Engineer: The target is a bacterial DUF4258 domain-containing protein: MKNYQHFHEKIIELAKKHILYTPHAIRQMNSEKRMITTNDVEKVISGGRIIEDYPDDKRGHSCLMHAEINERHIHIVCAPKDNYVAIITAYVPDKEIWSNNFNTRIKK

The starting nanobody, numbered sequentially along its chain, is: EVQLVESGGGLVQAGGSLRLSCVASGISLKNKLMAWYRQPPGNERDWVATIGKTVTVYADSVKGRFTVSRDNAKNTLYLQMNSLEPEDTATYYCWDILHGIWGQGTLVTVSS

Co-folded model of the target and the binder:
């Protein structure tokens, strides 16, 4: 496992200042009856783990984070910006795509 | 204590318009993520729209017909519904995404 501690600490500190949700994230949080709350997102940021790193994302350096919140697994994609964290998407991971712990992708 | 009170529901003919209100107390609506949901008779609640600080996002089924706005001075969220269809018949709720708090709902009935 790569050490993302510095990047994760940066995300946590920026999230304390401000979190912005993209239209896509808002749609995904509410679609398919997910009802992912902003409190859920904050818990994934503060208590979750980075499971994928996307340094070349066109929207800036972003990452995929995972936590289990209230007996469900939540993934978020977020990017630290100058003064806030952008939430690019949030969803409940599909067991057909992700391993049993939802930290690694099932190969094609 | 945070409370949300919806009003403005009623009976309207298909093609008509209606404006719903959600008055909040115990919380400021300014810049908050707030949502409208609706529950058709005998069905689960469906998402209608979400309004945030800089963006408003709509479900595909209502896009172009419904508009969410807010009046910070009155601490009130609005849902303007135009070109209403019988399929829009539902109890409409506002929802505080941060606290998970629902209003009591207001019934909209669209007749053919």
């Amino acid at each position: 496992m790569k050490n993302y501690q510095h990047f994760h600490e940066k995300i946590i500190e920026l999230a304390k200042k401000h979190i912005l949700y993209t239209p896509h994230a808002i749609r995904q949080m509410n679609s398919e009856k997910r009802m992912i709350t902003t409190n859920d997102v904050e818990k994934v940021i503060s208590g979750g783990r980075i499971i994928e790193d996307y340094p070349d994302d066109k929207r800036g350096h972003s990452c995929l984070m995972h936590a289990e919140i209230n007996e469900r697994h939540i993934h978020i994609v977020c990017a630290p910006k100058d003064n806030y964290v952008a939430i690019i998407t949030a969803y409940v991971p599909d067991k057909e795509i992700w391993s049993n712990n939802f930290n690694t992708r099932i190969k094609k | 204590e945070v409370q949300l009170v919806e009003s403005g529901g009623g009976l309207v003919q298909a093609g008509g318009s209606l404006r719903l209100s959600c008055v909040a107390s115990g919380i400021s609506l300014k810049n908050k993520l707030m949502a409208w949901y609706r529950q058709p008779p005998g069905n689960e609640r469906d998402w209608v729209a979400t309004i945030g600080k800089t963006v408003t996002v709509y479900a595909d089924s209502v896009k172009g017909r419904f508009t969410v706005s807010r009046d910070n001075a009155k601490n009130t969220l609005y849902l303007q519904m135009n070109s209403l269809e019988p399929e829009d018949t539902a109890t409409y709720y506002c929802w505080d995404i941060l606290h998970g708090i629902w209003g009591q709902g207001t019934l909209v009935t669209v007749s053919s």

Analyst: All structures here, and all verdicts on whether a mutation helps, harms or leaves binding alone, are computed rather than measured.

Engineer: What do L33→S, T50→L, Y58→D and W95→T do to the nanobody?

Analyst: They are expected to reduce affinity greatly, so the starting design remains our reference. In it, L33 rests against target Y21, T50 against target I26, and W95 against target M35 and T37, while Y58's backbone hydrogen-bonds to target R27. The variant cannot be placed reliably. Shrinking two hydrophobic side chains may contribute, but no single mutation can be blamed.

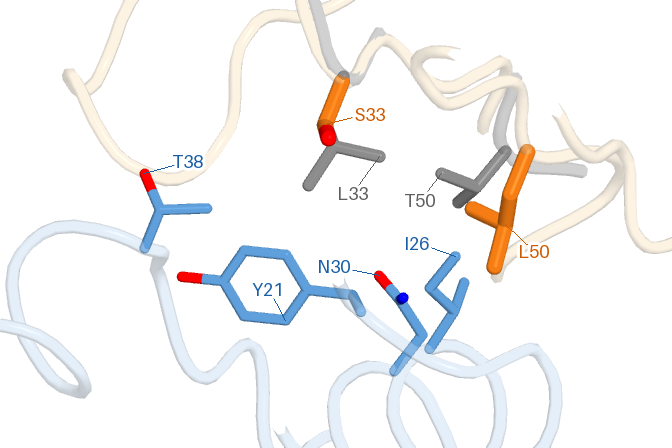
T50→L and L33→S overlaid on the starting pose, with old side chains gray, new ones orange, and target Y21, I26, N30 and T38 blue. Here and below, any dashes link polar atoms that lie close in one sampled model; a bond that most other predictions lack is treated as absent in the text.

Engineer: What about N31→G, T56→I, L98→Q and H99→N?

Analyst: This set is expected to enhance affinity greatly and becomes the reference. In CDR3, L98 only grazed the target and H99 had no lasting contact. Now Q98's backbone and N99 both hydrogen-bond to target N39, and I97 gains a backbone-to-backbone bond with target T38. Positions 31 and 56 make no stable contact before or after, so the polar CDR3 pair is the likelier cause, though it is not isolated.

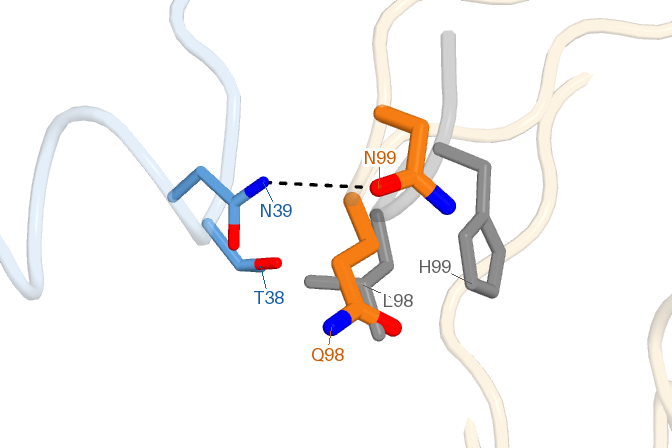
L98→Q and H99→N beside target T38 and N39.

Engineer: How does the round with L33→V, V55→F, V57→Y and Q98→H go?

Analyst: A large drop in affinity is expected, and the reference stands. In CDR2, V57 sat against target P23, I26 and R27, whereas tyrosine shifts to target Y21, T22 and P23. F55 also meets target Y21, and V33 adds target T38. H98 forms new hydrogen bonds, but N99 loses its bond to target N39. New contacts need not make up for those they displace.

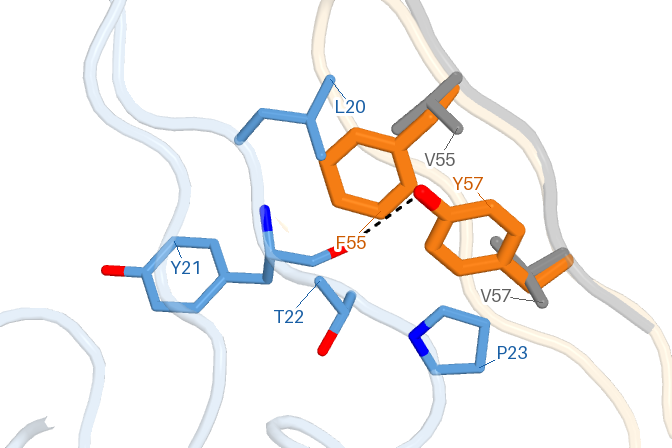
V57→Y and V55→F near target Y21, T22 and P23, with the earlier binder overlaid on the new pose.

Engineer: And V55→A, V57→G, Y58→F and N99→L?

Analyst: These are expected to reduce affinity sharply and are not kept. No dependable pose emerges. Plausibly, trimming both valines strips packing from the target helix around P23, while leucine lacks the polar side chain that N99 offers target N39.

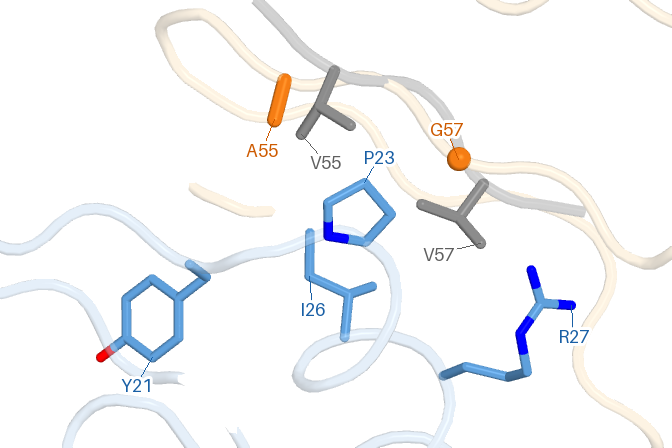
V57→G and V55→A with target Y21, P23, I26 and R27.

Engineer: What does V55→L do alone?

Analyst: Predicted affinity is essentially unchanged, so valine stays. Valine lay against target P23, while leucine only brushes target Y21 and I26. That suggests this CDR2 contact contributes little.

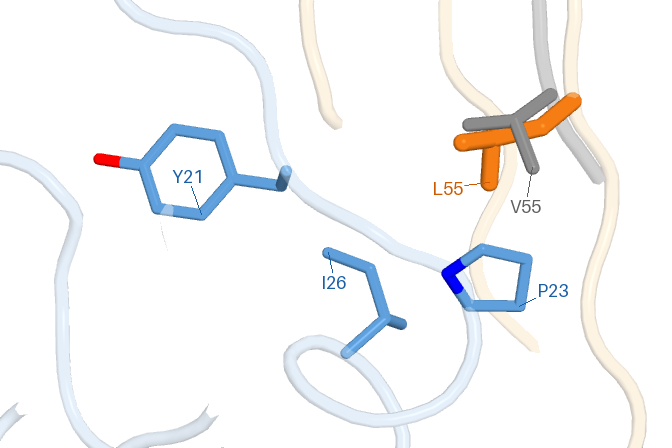
V55→L near target Y21, P23 and I26.

Engineer: And I97→N, in CDR3?

Analyst: It is expected to enhance affinity, and this variant is the new reference. Isoleucine leaned on target T37. Asparagine gives that up, keeps the backbone bond to target T38, and adds hydrogen bonds to target N30 and the backbone of target I36. Its amide apparently satisfies polar groups that a hydrocarbon cannot. Nearby, target N30 trades a hydrogen bond with binder Y37 for one with W47, and binder L33 gains contact with target I26 and T38.

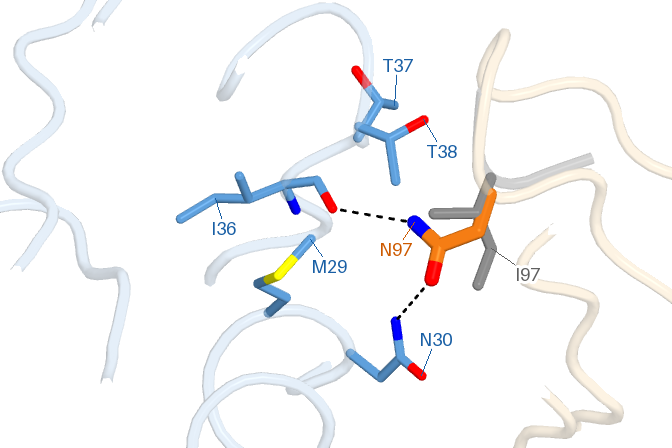
I97→N among target N30, I36, T37 and T38.

Engineer: What happens with L33→W, in CDR1?

Analyst: Affinity is expected to hold about level, and leucine is retained. Tryptophan covers the same target residues, Y21, I26 and T38. Elsewhere, binder E44 gains a salt bridge to target K33, and target N30 switches back from binder W47 to Y37. There seems to be room for the larger ring, but no reward.

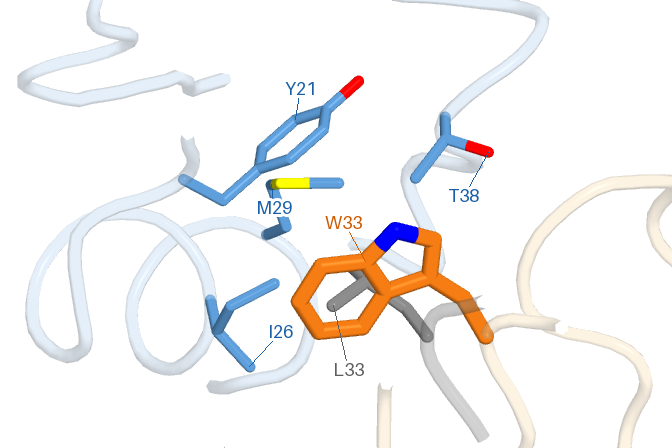
L33→W beside target Y21, I26, M29 and T38.

Engineer: How about V55→T?

Analyst: No real change in affinity is predicted, so the reference is unaltered. In its pose, V55 merely skims target Y21 and I26, while the similarly shaped threonine settles against I26. With leucine also neutral, this position looks tolerant.

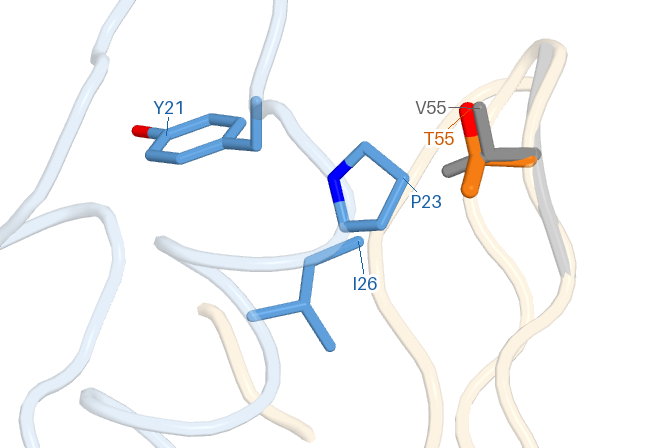
V55→T near target Y21, P23 and I26.

Engineer: What comes of I56→E, N97→I, Q98→V and N99→T?

Analyst: Together they are expected to reduce affinity substantially, and none is carried forward. Isoleucine loses N97's hydrogen bonds to target N30 and I36, and T99 hardly reaches target N39. V98 keeps the backbone bond to that residue, and position 56 still has no stable contact. The lost polar bonds are the probable cause, consistent with I97→N alone.

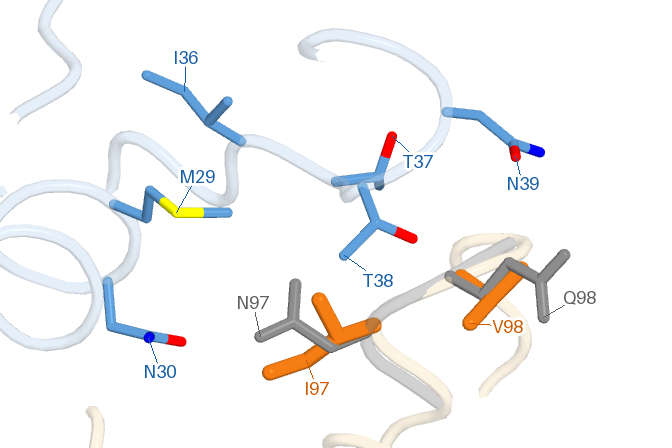
N97→I and Q98→V with target N30, I36, T37, T38 and N39.

Engineer: And T50→Y, V57→I, W95→V and N97→S?

Analyst: Expected affinity falls steeply, so we keep the reference. There, the small T50 in CDR2 touches target I26 and hydrogen-bonds to target N30. Tyrosine may crowd that spot, valine may cover target M35 less well than W95, and serine may be too short to replace N97. These are guesses, since the variant's placement is uncertain.

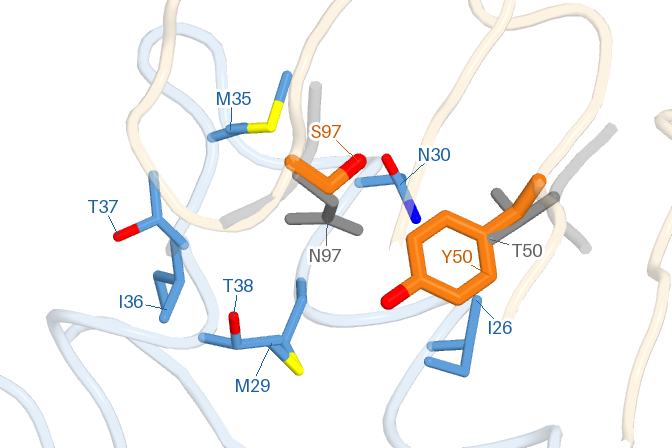
N97→S and T50→Y with target I26, N30, M35 and I36.

Engineer: What about V55→L, V57→F, Y58→E and N97→G?

Analyst: This combination is expected to reduce affinity markedly and is set aside. Glycine keeps the backbone bond to target T38 but has no side chain for target N30 and I36. Target R27 loses both its packing with binder position 57 and its bond to the backbone at 58. V55→L was neutral earlier, so suspicion falls on the other mutations.

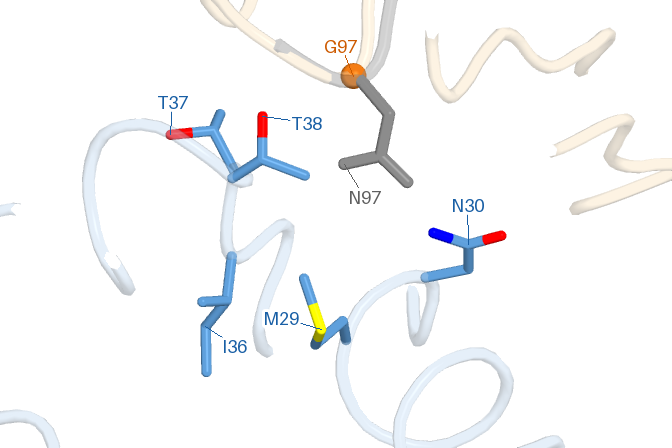
N97→G beside target N30, I36, T37 and T38.

Engineer: How do L33→S, N97→T, Q98→R and N99→R fare?

Analyst: Much weaker binding is predicted, leaving the reference in place. R98 gains a salt bridge to target E42 and more contact with target N39. However, S33 loses leucine's packing, T97 lacks the bonds to target N30 and I36, and R99 only grazes the surface. The new charge pair apparently cannot cover those losses.

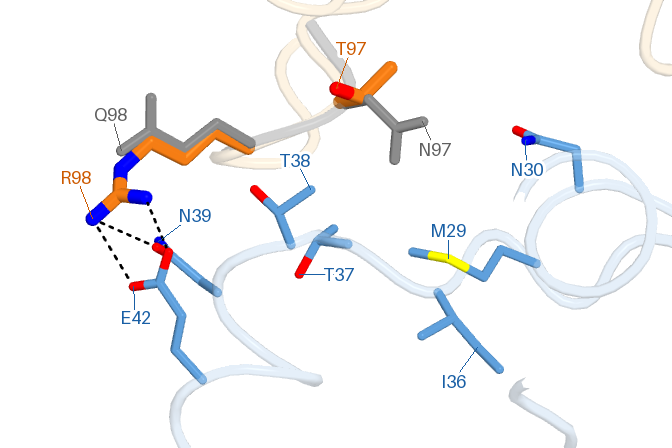
Q98→R and N97→T with target N30, I36, N39 and E42.

Engineer: And the round with V55→L, I56→T, N97→I and Q98→N?

Analyst: It is expected to reduce affinity greatly and is not adopted. Contacts at 55 and 56 stay marginal. I97 rests on target T37 but loses all of asparagine's hydrogen bonds, even the backbone one, while N98 bonds to target T38 instead of N39. Binder W47 and T50 also stop hydrogen-bonding to target N30, suggesting that this polar network is interdependent.

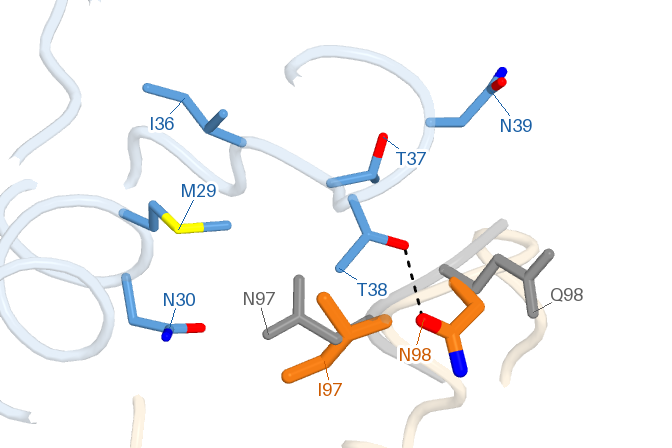
N97→I and Q98→N with target N30, I36, T37, T38 and N39.

Engineer: What does V57→M do by itself?

Analyst: A large loss of affinity is expected, so valine remains. Methionine still touches target P23, I26 and R27. Yet R27 loses its contacts with binder W47 and Y58's backbone, and binder L33 leaves target T38. The longer side chain probably disturbs the close fit that compact valine allows its neighbours.

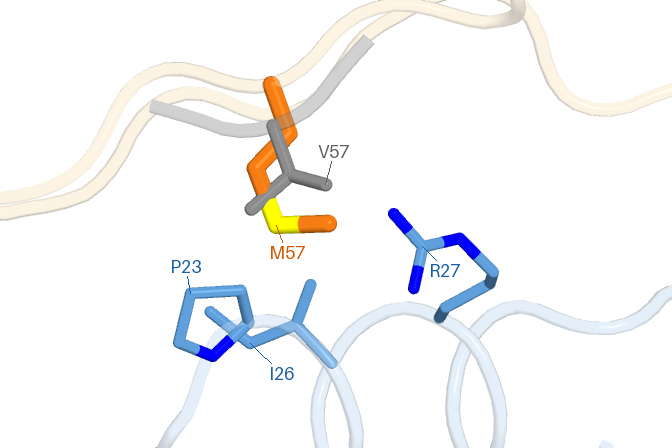
V57→M against target P23, I26 and R27.

Engineer: What about T50→E, V55→I, V57→L and N97→G?

Analyst: They are expected to reduce affinity severely, and the reference holds. The variant has no trustworthy pose to explain why. Possibly glutamate forces a charge against hydrophobic target I26, leucine fits the target helix less well than V57, and glycine again removes N97's amide bonds.

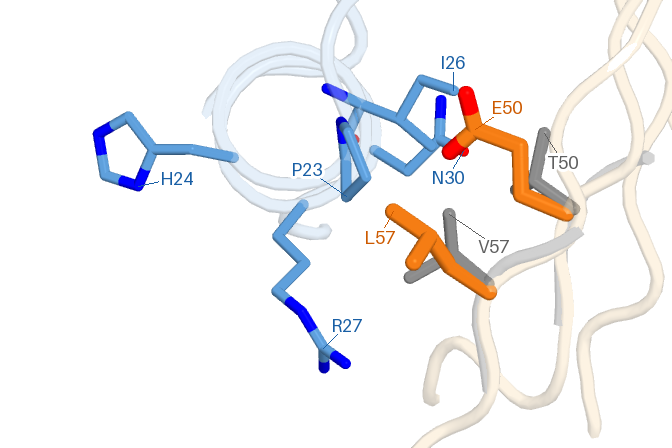
V57→L and T50→E overlaid on the earlier pose, near target P23, I26, R27 and N30.

Engineer: And A35→K, K53→T, Y58→H and Q98→E?

Analyst: Predicted affinity is far lower, so these are dropped. The nanobody adopts a different pose, with K35 bonding to the backbone of target G47 and G48, and T53's backbone to target E9. Positions 58 and 98 lose their bonds to target R27 and N39. A35, in CDR1, lay just beside target N30, so a long, charged lysine may not fit there, though its effect is not isolated.

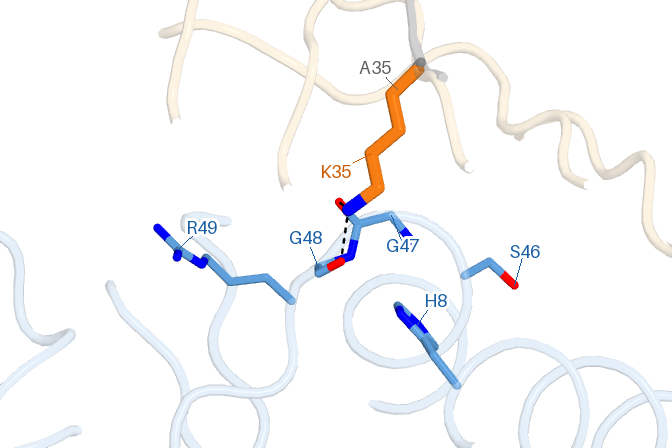
A35→K near target H8, S46, G47, G48 and R49, with the earlier binder overlaid on the new pose.

Engineer: Which design comes out best overall?

Analyst: The one carrying N31→G, T56→I, I97→N, L98→Q and H99→N. It has a confidently modelled interface, and its mutations are expected to enhance affinity greatly over the start: EVQLVESGGGLVQAGGSLRLSCVASGISLKGKLMAWYRQPPGNERDWVATIGKTVIVYADSVKGRFTVSRDNAKNTLYLQMNSLEPEDTATYYCWDNQNGIWGQGTLVTVSS

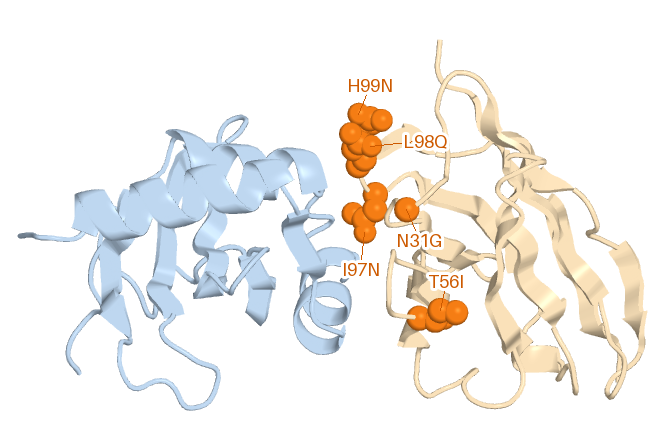
The final complex, with the target pale blue, the binder pale orange and side chains that differ from the start as orange spheres.

Engineer: So what does this target want from a binder?

Analyst: The predictions favor a polar stretch in CDR3. Asparagine at 97, bridging target N30 and I36, has the clearest support. Backbone bonds from 97 and 98 to target T38 and N39, plus N99's bond to N39, extend that network.

Against the target helix from P23 to N30, they favor compact valine at 57 and probably a small threonine at 50, with W47 and Y58's backbone holding target R27. Binder Y37, W95 and W102 surround target M35 with aromatic rings, though their individual worth is untested. Position 33 accepts either leucine or tryptophan against target Y21, and 55 tolerates modest changes.

They argue against methionine at 57 and against giving up the amide at 97. With less certainty, because these mutations came in groups, they also disfavor other replacements at 57, larger residues at 50 or 35, serine at 33 and smaller residues at 95.